Mutating a minibinder against a DUF5655 domain-containing protein

The target is a DUF5655 domain-containing protein.

Target sequence: MKIIRQKITKSELEDLAKEIYVEMVKGVADIERGIIALGGEWHMDANEVLIKDGSAQENLWGFNIYLNKPKEERLEYNSLINIRPKQSNKSMEIESEELKNKILEIVSNLVE

Starting binder sequence: SAKEEIRALIFALEDLESQIERLRFSPDSNSVEVKAKIAELKRKKKKLWEILEELLEEYDDDDDDFFFDN

The predicted pose of the binder on its target:
Amino acid sequence: MKIIRQKITKSELEDLAKEIYVEMVKGVADIERGIIALGGEWHMDANEVLIKDGSAQENLWGFNIYLNKPKEERLEYNSLINIRPKQSNKSMEIESEELKNKILEIVSNLVE
Amino acid sequence: SAKEEIRALIFALEDLESQIERLRFSPDSNSVEVKAKIAELKRKKKKLWEILEELLEEYDDDDDDFFFDN
């Protein structure tokens, strides 16, 4: 589990993935601060790490990175932490295209 | 409480999801035994998801903080 504040290499991403799922990494993005937490077994742990680092829950959204897909297709916007009735998201999938695009931008800035 | 039940279901569902993903990416993921285990876990996940979905339909609290104790 690592908070990513500066761009990491593909090799660093692979090292995080090898700990649990190998071909996939779970992540949580803070869309206000423009940082992510990557790795670990559960999105809820990455969410807690960012809360303890000063993030607000309303800005935290879960995603997955599939290492064997092209950069443009490697994100899956699916997590149980995305269930936010107050923010009009009642499923594991992120419903807002604007939100998905913001997360894609942040990940592009932080992960090769 | 409804919040506590929702939180417990989310934890259980994330555990099932982790078990499924570990099997999906395991070296023997194409074996009959692993495929059968994945199918079993997906059935359990679907049952728990249906309960969660019902609780969320009845949920009228504005607090989206299901994920930690405070």
């Amino acid at each position: 589990m690592k908070i990513i504040r500066q761009k990491i290499t593909k090799s660093e991403l692979e090292d995080l993935a090898k700990e649990i799922y190998v071909e996939m990494v779970k992540g949580v993005a803070d869309i206000e601060r423009g940082i992510i937490a990557l790795g670990g077994e559960w999105h809820m742990d990455a969410n807690e790490v960012l809360i303890k680092d000063g993030s607000a829950q309303e800005n935290l959204w879960g995603f997955n990175i599939y290492l064997n897909k092209p950069k443009e297709e490697r994100l899956e916007y699916n997590s149980l932490i995305n269930i936010r009735p107050k923010q009009s998201n009642k499923s594991m999938e992120i419903e807002s295209e604007e939100l998905k695009n913001k997360i894609l931008e942040i990940v592009s800035n932080l992960v090769e | 409480s409804a919040k506590e039940e929702i939180r417990a279901l989310i934890f259980a569902l994330e555990d099932l999801e982790s078990q499924i993903e570990r099997l999906r990416f395991s070296p023997d993921s194409n074996s009959v035994e692993v495929k059968a285990k994945i199918a079993e876990l997906k059935r359990k996940k679907k049952k728990l998801w249906e309960i969660l979905e019902e609780l969320l339909e009845e949920y009228d609290d504005d607090d989206d903080d299901f994920f930690f104790d405070n």

All structures and binding outcomes described here are computed predictions, not measurements.

Round 1. Leu13Phe enlarges a side chain on the binder's first helix that rests against target Leu80. Predicted affinity is lower, so the starting design remains the template. The phenylalanine keeps that contact and reaches target Met92, but binder Glu14 loses touch with target Leu80. The ring may crowd a spot that leucine already fits.

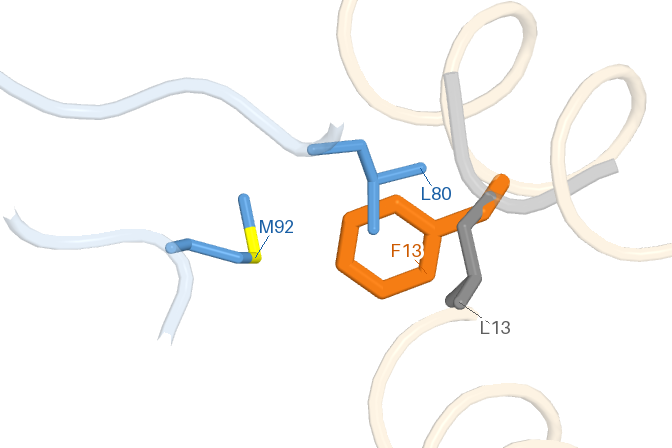
Leu13Phe beside target Leu80 and Met92, with the old side chain in gray, the new one in orange and target residues in blue. The close-ups each come from a single predicted structure, whose polar contacts are dashed; the description keeps to bonds found in a majority of the models.

Round 2. Ser18Leu and Arg22Leu replace two polar residues on the first helix. The serine hydrogen-bonds to target Tyr21 and Glu41, while the arginine lies against that tyrosine and forms a salt bridge with that glutamate. The pair is predicted to weaken binding greatly and is dropped. No reliable bound structure emerges, so the new contacts are unknown. Removing both polar partners of target Glu41 may be the cause, though the mutations cannot be judged separately here.

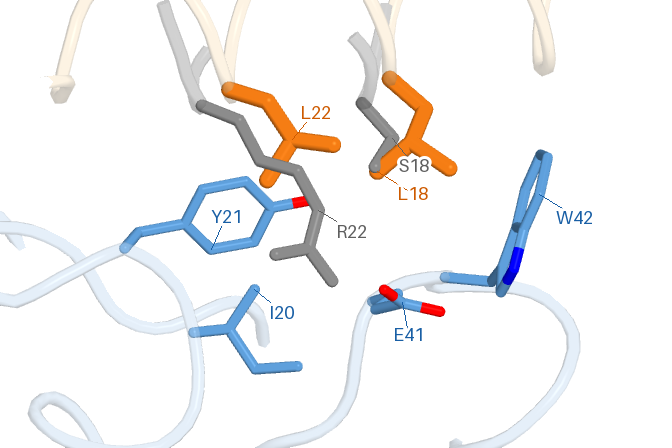
Ser18Leu and Arg22Leu with target Ile20, Tyr21, Glu41 and Trp42.

Round 3. Arg22Lys puts a different positive side chain next to target Tyr21 and Glu41. Predicted affinity is about the same, and the template stands. Lysine preserves both the tyrosine contact and the salt bridge, which probably makes the two residues interchangeable here.

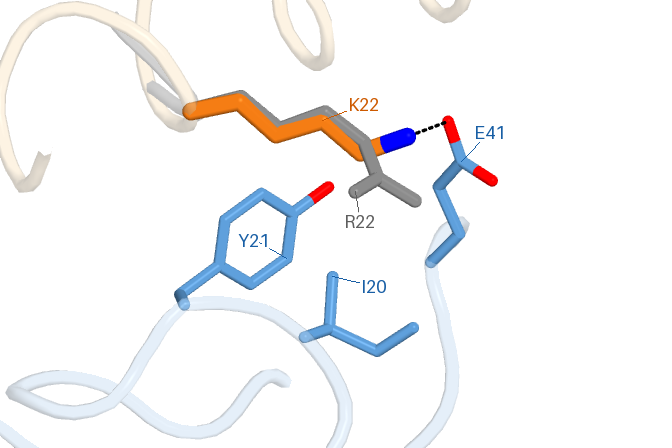
Arg22Lys with target Ile20, Tyr21 and Glu41.

Round 4. Phe67Tyr adds a hydroxyl to a ring in the binder's C-terminal loop that sits among target Met44, Gln57, Leu80 and Ile81. The design scores above the template and takes its place. The tyrosine retains most of the packing and hydrogen-bonds to the target backbone at Leu80 and Ile83. The likely benefit is that the hydroxyl satisfies backbone polar groups that phenylalanine cannot, while the ring still fills the site.

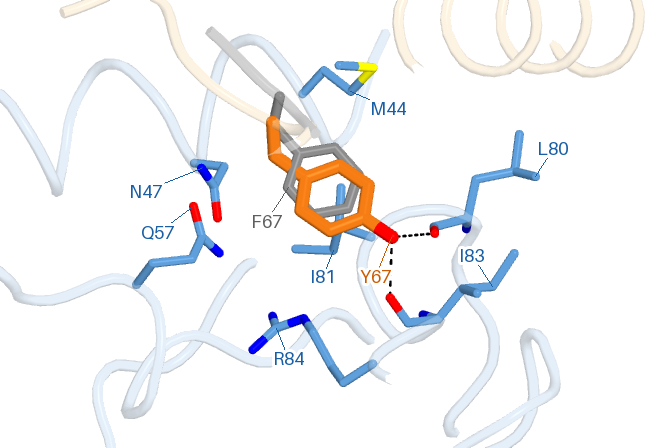
Phe67Tyr among target Met44, Gln57, Leu80, Ile81 and Ile83.

Round 5. Arg22Lys returns, together with Phe68His. The arginine contacts target Tyr21 and Glu41, and the loop phenylalanine leans on target Ile51 and Gln57. Predicted affinity is higher, and both mutations are carried forward. Lysine again keeps the salt bridge, histidine touches only target Ile51, and binder Asp65 now meets target Gln57. Since Arg22Lys alone makes little difference on the earlier template, the gain probably comes from position 68, where a smaller, more polar residue may let the loop settle.

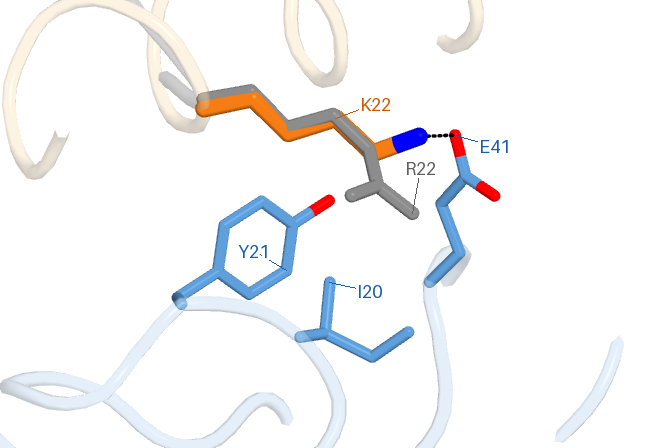
Arg22Lys beside target Ile20, Tyr21 and Glu41.

Round 6. Phe66Val and Tyr67His alter adjacent loop residues. The phenylalanine only grazes target Met44, Ile83 and Pro85, whereas the tyrosine nestles against target Gln57, Leu80, Ile81 and Arg84 and bonds to the backbone there. This design scores far below the template and is discarded. Valine just brushes target Met44. Histidine hydrogen-bonds to the target backbone at Ile81 and Ile83, and through its own backbone to target Asn47, but packs against Ile81 alone. Hydrogen bonds may not make up for the larger ring's packing, although the valine could share the blame.

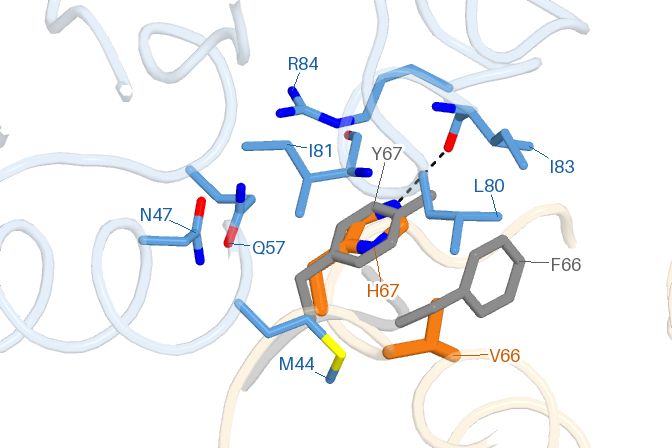
Tyr67His and Phe66Val with target Met44, Asn47, Gln57, Leu80, Ile81 and Ile83.

Round 7. Phe11Val shrinks a first-helix residue lying on target Met44, and His68Thr shrinks the loop residue on target Ile51. Together they are predicted to strengthen binding, and both enter the template. Each new residue keeps its predecessor's partner. Binder Asp64 also regains a contact with target Arg84, while binder Trp49 loses one with target Leu80. Small side chains appear sufficient at both positions, but the contacts do not clearly explain the gain or show which mutation supplies it.

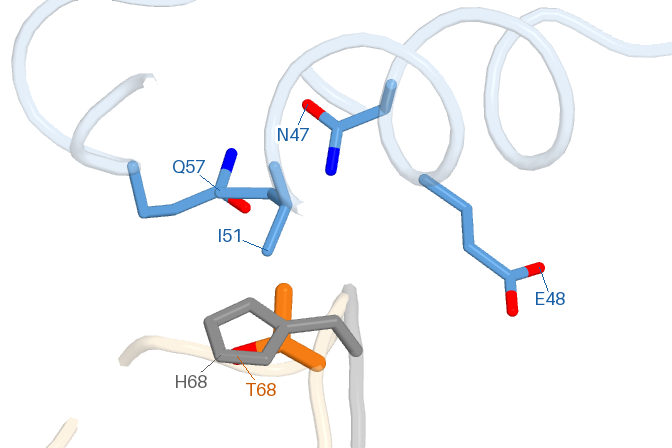
His68Thr with target Asn47, Glu48, Ile51 and Gln57.

Round 8. Lys22Leu removes the charge from a side chain that touches target Tyr21 and pairs with target Glu41. The design scores level with the template, so lysine stays. Leucine gives up the salt bridge but still lies on the tyrosine, and binder Val11 and Asp15 pick up contacts with target Trp42. The bridge seems dispensable, which points to Ser18Leu, or the combination, as the problem in round 2.

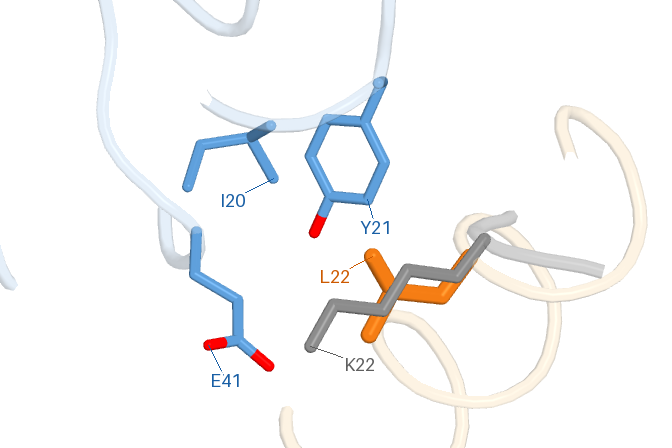
Lys22Leu with target Ile20, Tyr21 and Glu41.

Round 9. Ser18Arg places a long, charged side chain where serine hydrogen-bonds to target Tyr21 and Glu41. Predicted affinity hardly moves, and the mutation is not kept. Arginine runs along target Tyr21, Glu41 and Trp42 and forms a salt bridge with the glutamate. One polar interaction plausibly substitutes for another, with the side chain flexible enough to fit.

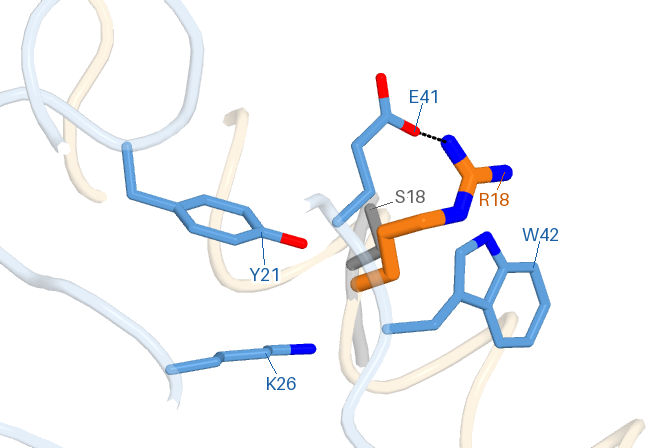
Ser18Arg with target Tyr21, Lys26, Glu41 and Trp42.

Round 10. Ile10Tyr and Asp64Tyr introduce two aromatic rings. The isoleucine, on the first helix, makes only glancing contact with target Met44 and Leu80. The loop aspartate lies along target Arg84, Pro85 and Lys86 and hydrogen-bonds to that lysine's backbone. Predicted affinity is much lower, and the template is retained. Binder Tyr10 packs against target Met44 and Leu80, but binder Tyr64 finds no lasting partner. Losing the aspartate's hold on this positively charged stretch is a likely cost, though bulk at position 10 may also contribute.

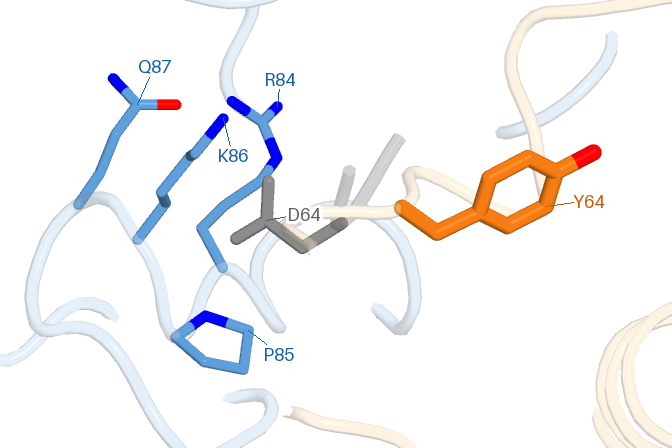
Asp64Tyr with target Arg84, Pro85, Lys86 and Gln87.

Round 11. Ser18Trp exchanges the small hydrogen-bonding partner of target Tyr21 and Glu41 for the largest side chain. The mutation is predicted to weaken binding sharply and is left behind. Tryptophan bonds to target Glu41 and touches target Trp42, but the bond to the tyrosine disappears. Nearby, binder Val11, Glu14 and Glu21 lose interactions with target Met44, His43 and Met24, respectively. Because arginine is tolerated, the trouble is probably rigid, largely nonpolar bulk that shifts the helix.

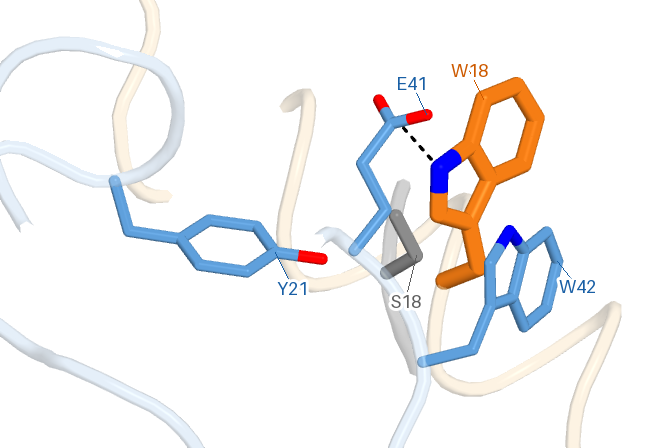
Ser18Trp with target Tyr21, Glu41 and Trp42.

Round 12. Asp15Leu and Asp64Ser each remove a negative charge. The first aspartate sits on the first helix near the like-charged target Glu41, and the second holds target Arg84, Pro85 and Lys86. The design scores below the template, and neither mutation is kept. Leucine removes the charge conflict and meets target Trp42, but serine only skims target Pro85 and Lys86. The lost loop contacts may outweigh any benefit on the helix, though neither change is tested alone.

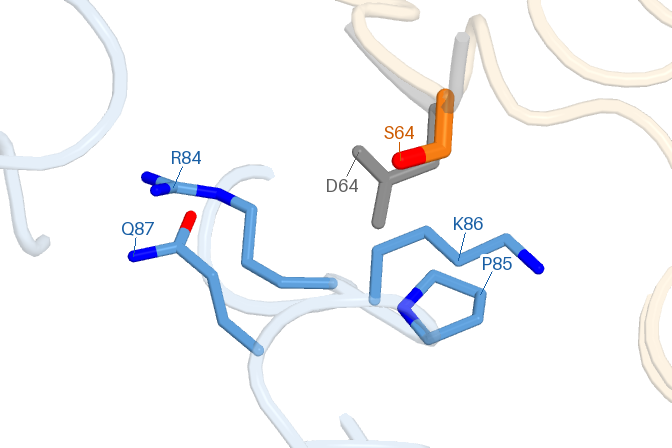
Asp64Ser with target Arg84, Pro85, Lys86 and Gln87.

Round 13. Leu13His and Glu14Gln change neighbors on the first helix. The leucine touches target Leu80, while the glutamate contacts target Trp42, His43, Met44 and Leu80 and bonds to the backbone of His43 and Met44. Predicted affinity is lower, so the template holds. Histidine touches target Leu80 and Met92, and glutamine keeps only target Trp42 and Met44, including the latter's backbone bond. As in round 1, a ring at position 13 may fit poorly, but the glutamine could also play a part.

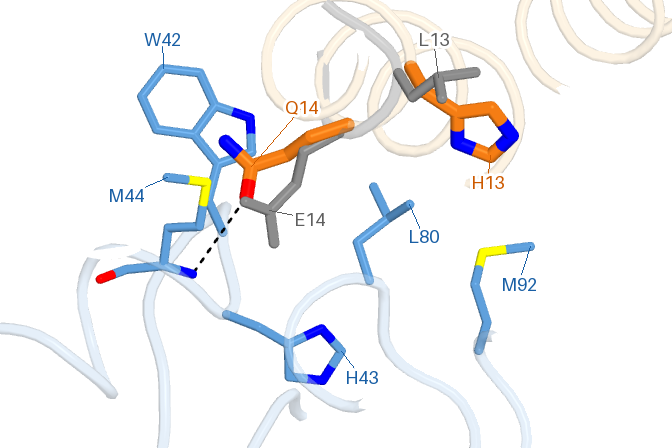
Glu14Gln and Leu13His with target Trp42, His43, Met44, Leu80 and Met92.

Round 14. Glu14Leu puts a hydrophobic side chain in place of the glutamate bonded to the target backbone at His43 and Met44. Predicted affinity is essentially unchanged, and glutamate stays. Leucine loses both bonds but still packs against target Trp42, Met44 and Leu80, and binder Glu17 gains a salt bridge with target Lys26. Hydrophobic packing and the new bridge may offset the loss, as may no longer having to bury a charge.

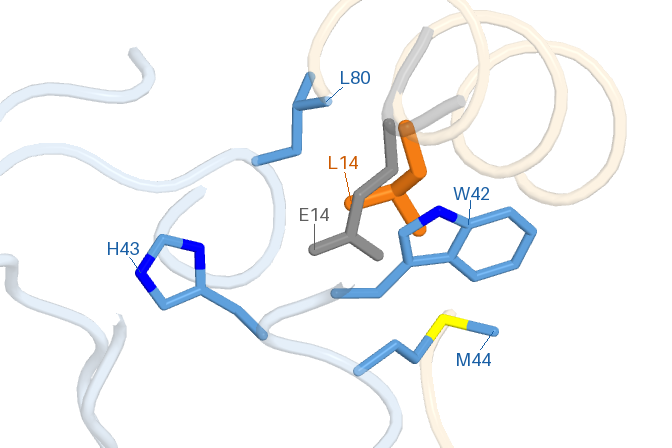
Glu14Leu with target Trp42, His43, Met44 and Leu80.

Round 15. Asp64Leu and Asp65Asn neutralize two loop residues, the first lying along target Arg84, Pro85 and Lys86 and the second against target Gln57. The pair is predicted to weaken binding and is set aside. Leucine ends up by target Gln57 and Glu58, and asparagine has no consistent contact. The loop appears to rearrange once it loses its attachment to the basic stretch.

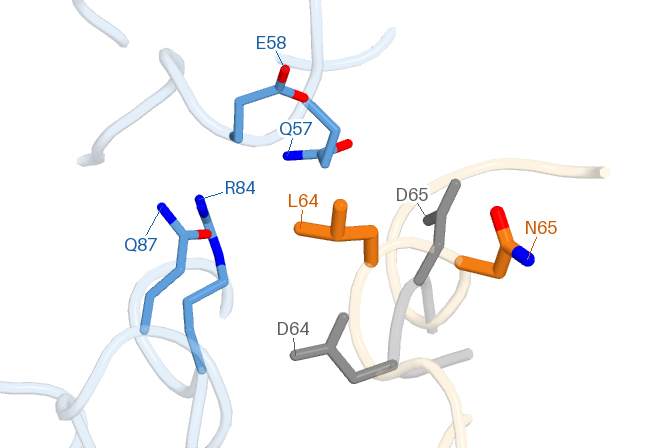
Asp64Leu and Asp65Asn with target Gln57, Glu58, Arg84 and Gln87, with the old binder superimposed on the new pose.

Round 16. Asp65Asn alone changes the loop residue that touches target Gln57. It scores about even with the template and is not adopted. Asparagine keeps the contact, so the charge at position 65 seems unnecessary. This implicates Asp64Leu as the likely source of the loss in round 15.

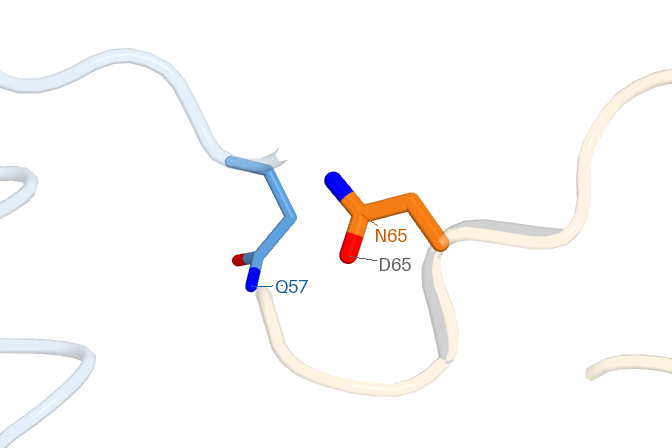
Asp65Asn beside target Gln57.

The best design is the template from round 7, which differs from the start by Phe11Val, Arg22Lys, Phe67Tyr and Phe68Thr. Its predicted affinity is much higher than that of the starting design, and its interface is modelled with confidence.

Final binder sequence: SAKEEIRALIVALEDLESQIEKLRFSPDSNSVEVKAKIAELKRKKKKLWEILEELLEEYDDDDDDFYTDN

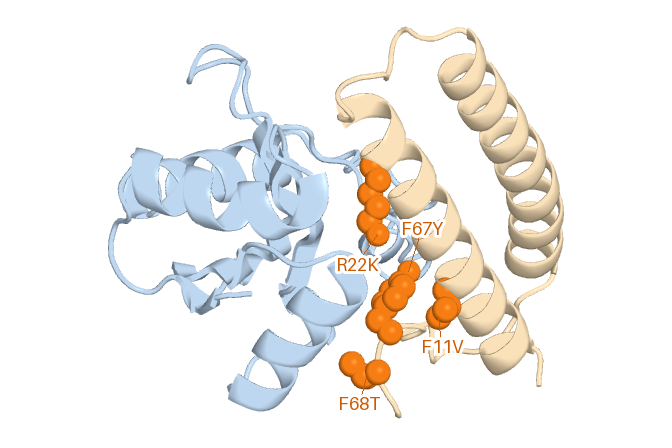
The final complex, with the target in pale blue, the binder in pale orange and the side chains that differ from the start as orange spheres.

Against this target, the predictions favor a binder held by both its first helix and its C-terminal loop. The clearest preference is for tyrosine at binder position 67, combining ring packing with hydrogen bonds to the target backbone at Leu80 and Ile83. Aspartate is favored at position 64, against target Arg84 to Lys86: every design that replaces it scores lower, although each also carries a second mutation. A small polar residue suits position 68, over target Ile51, and position 65 accepts aspartate or asparagine.

On the binder's first helix, the predictions favor leucine at position 13, against target Leu80, and a small or flexible polar residue at 18, facing target Glu41. Valine suffices at 11, position 14 takes glutamate or leucine, and position 22 takes arginine, lysine or leucine, all of which reach target Tyr21. Binder Glu21, Phe25, Trp49 and Leu56 also line the interface, but their preferences are untested. The changes to avoid are rings at 13, bulky hydrophobic residues at 18, loss of the aspartate at 64, and shrinking the aromatic residues at 66 and 67 together.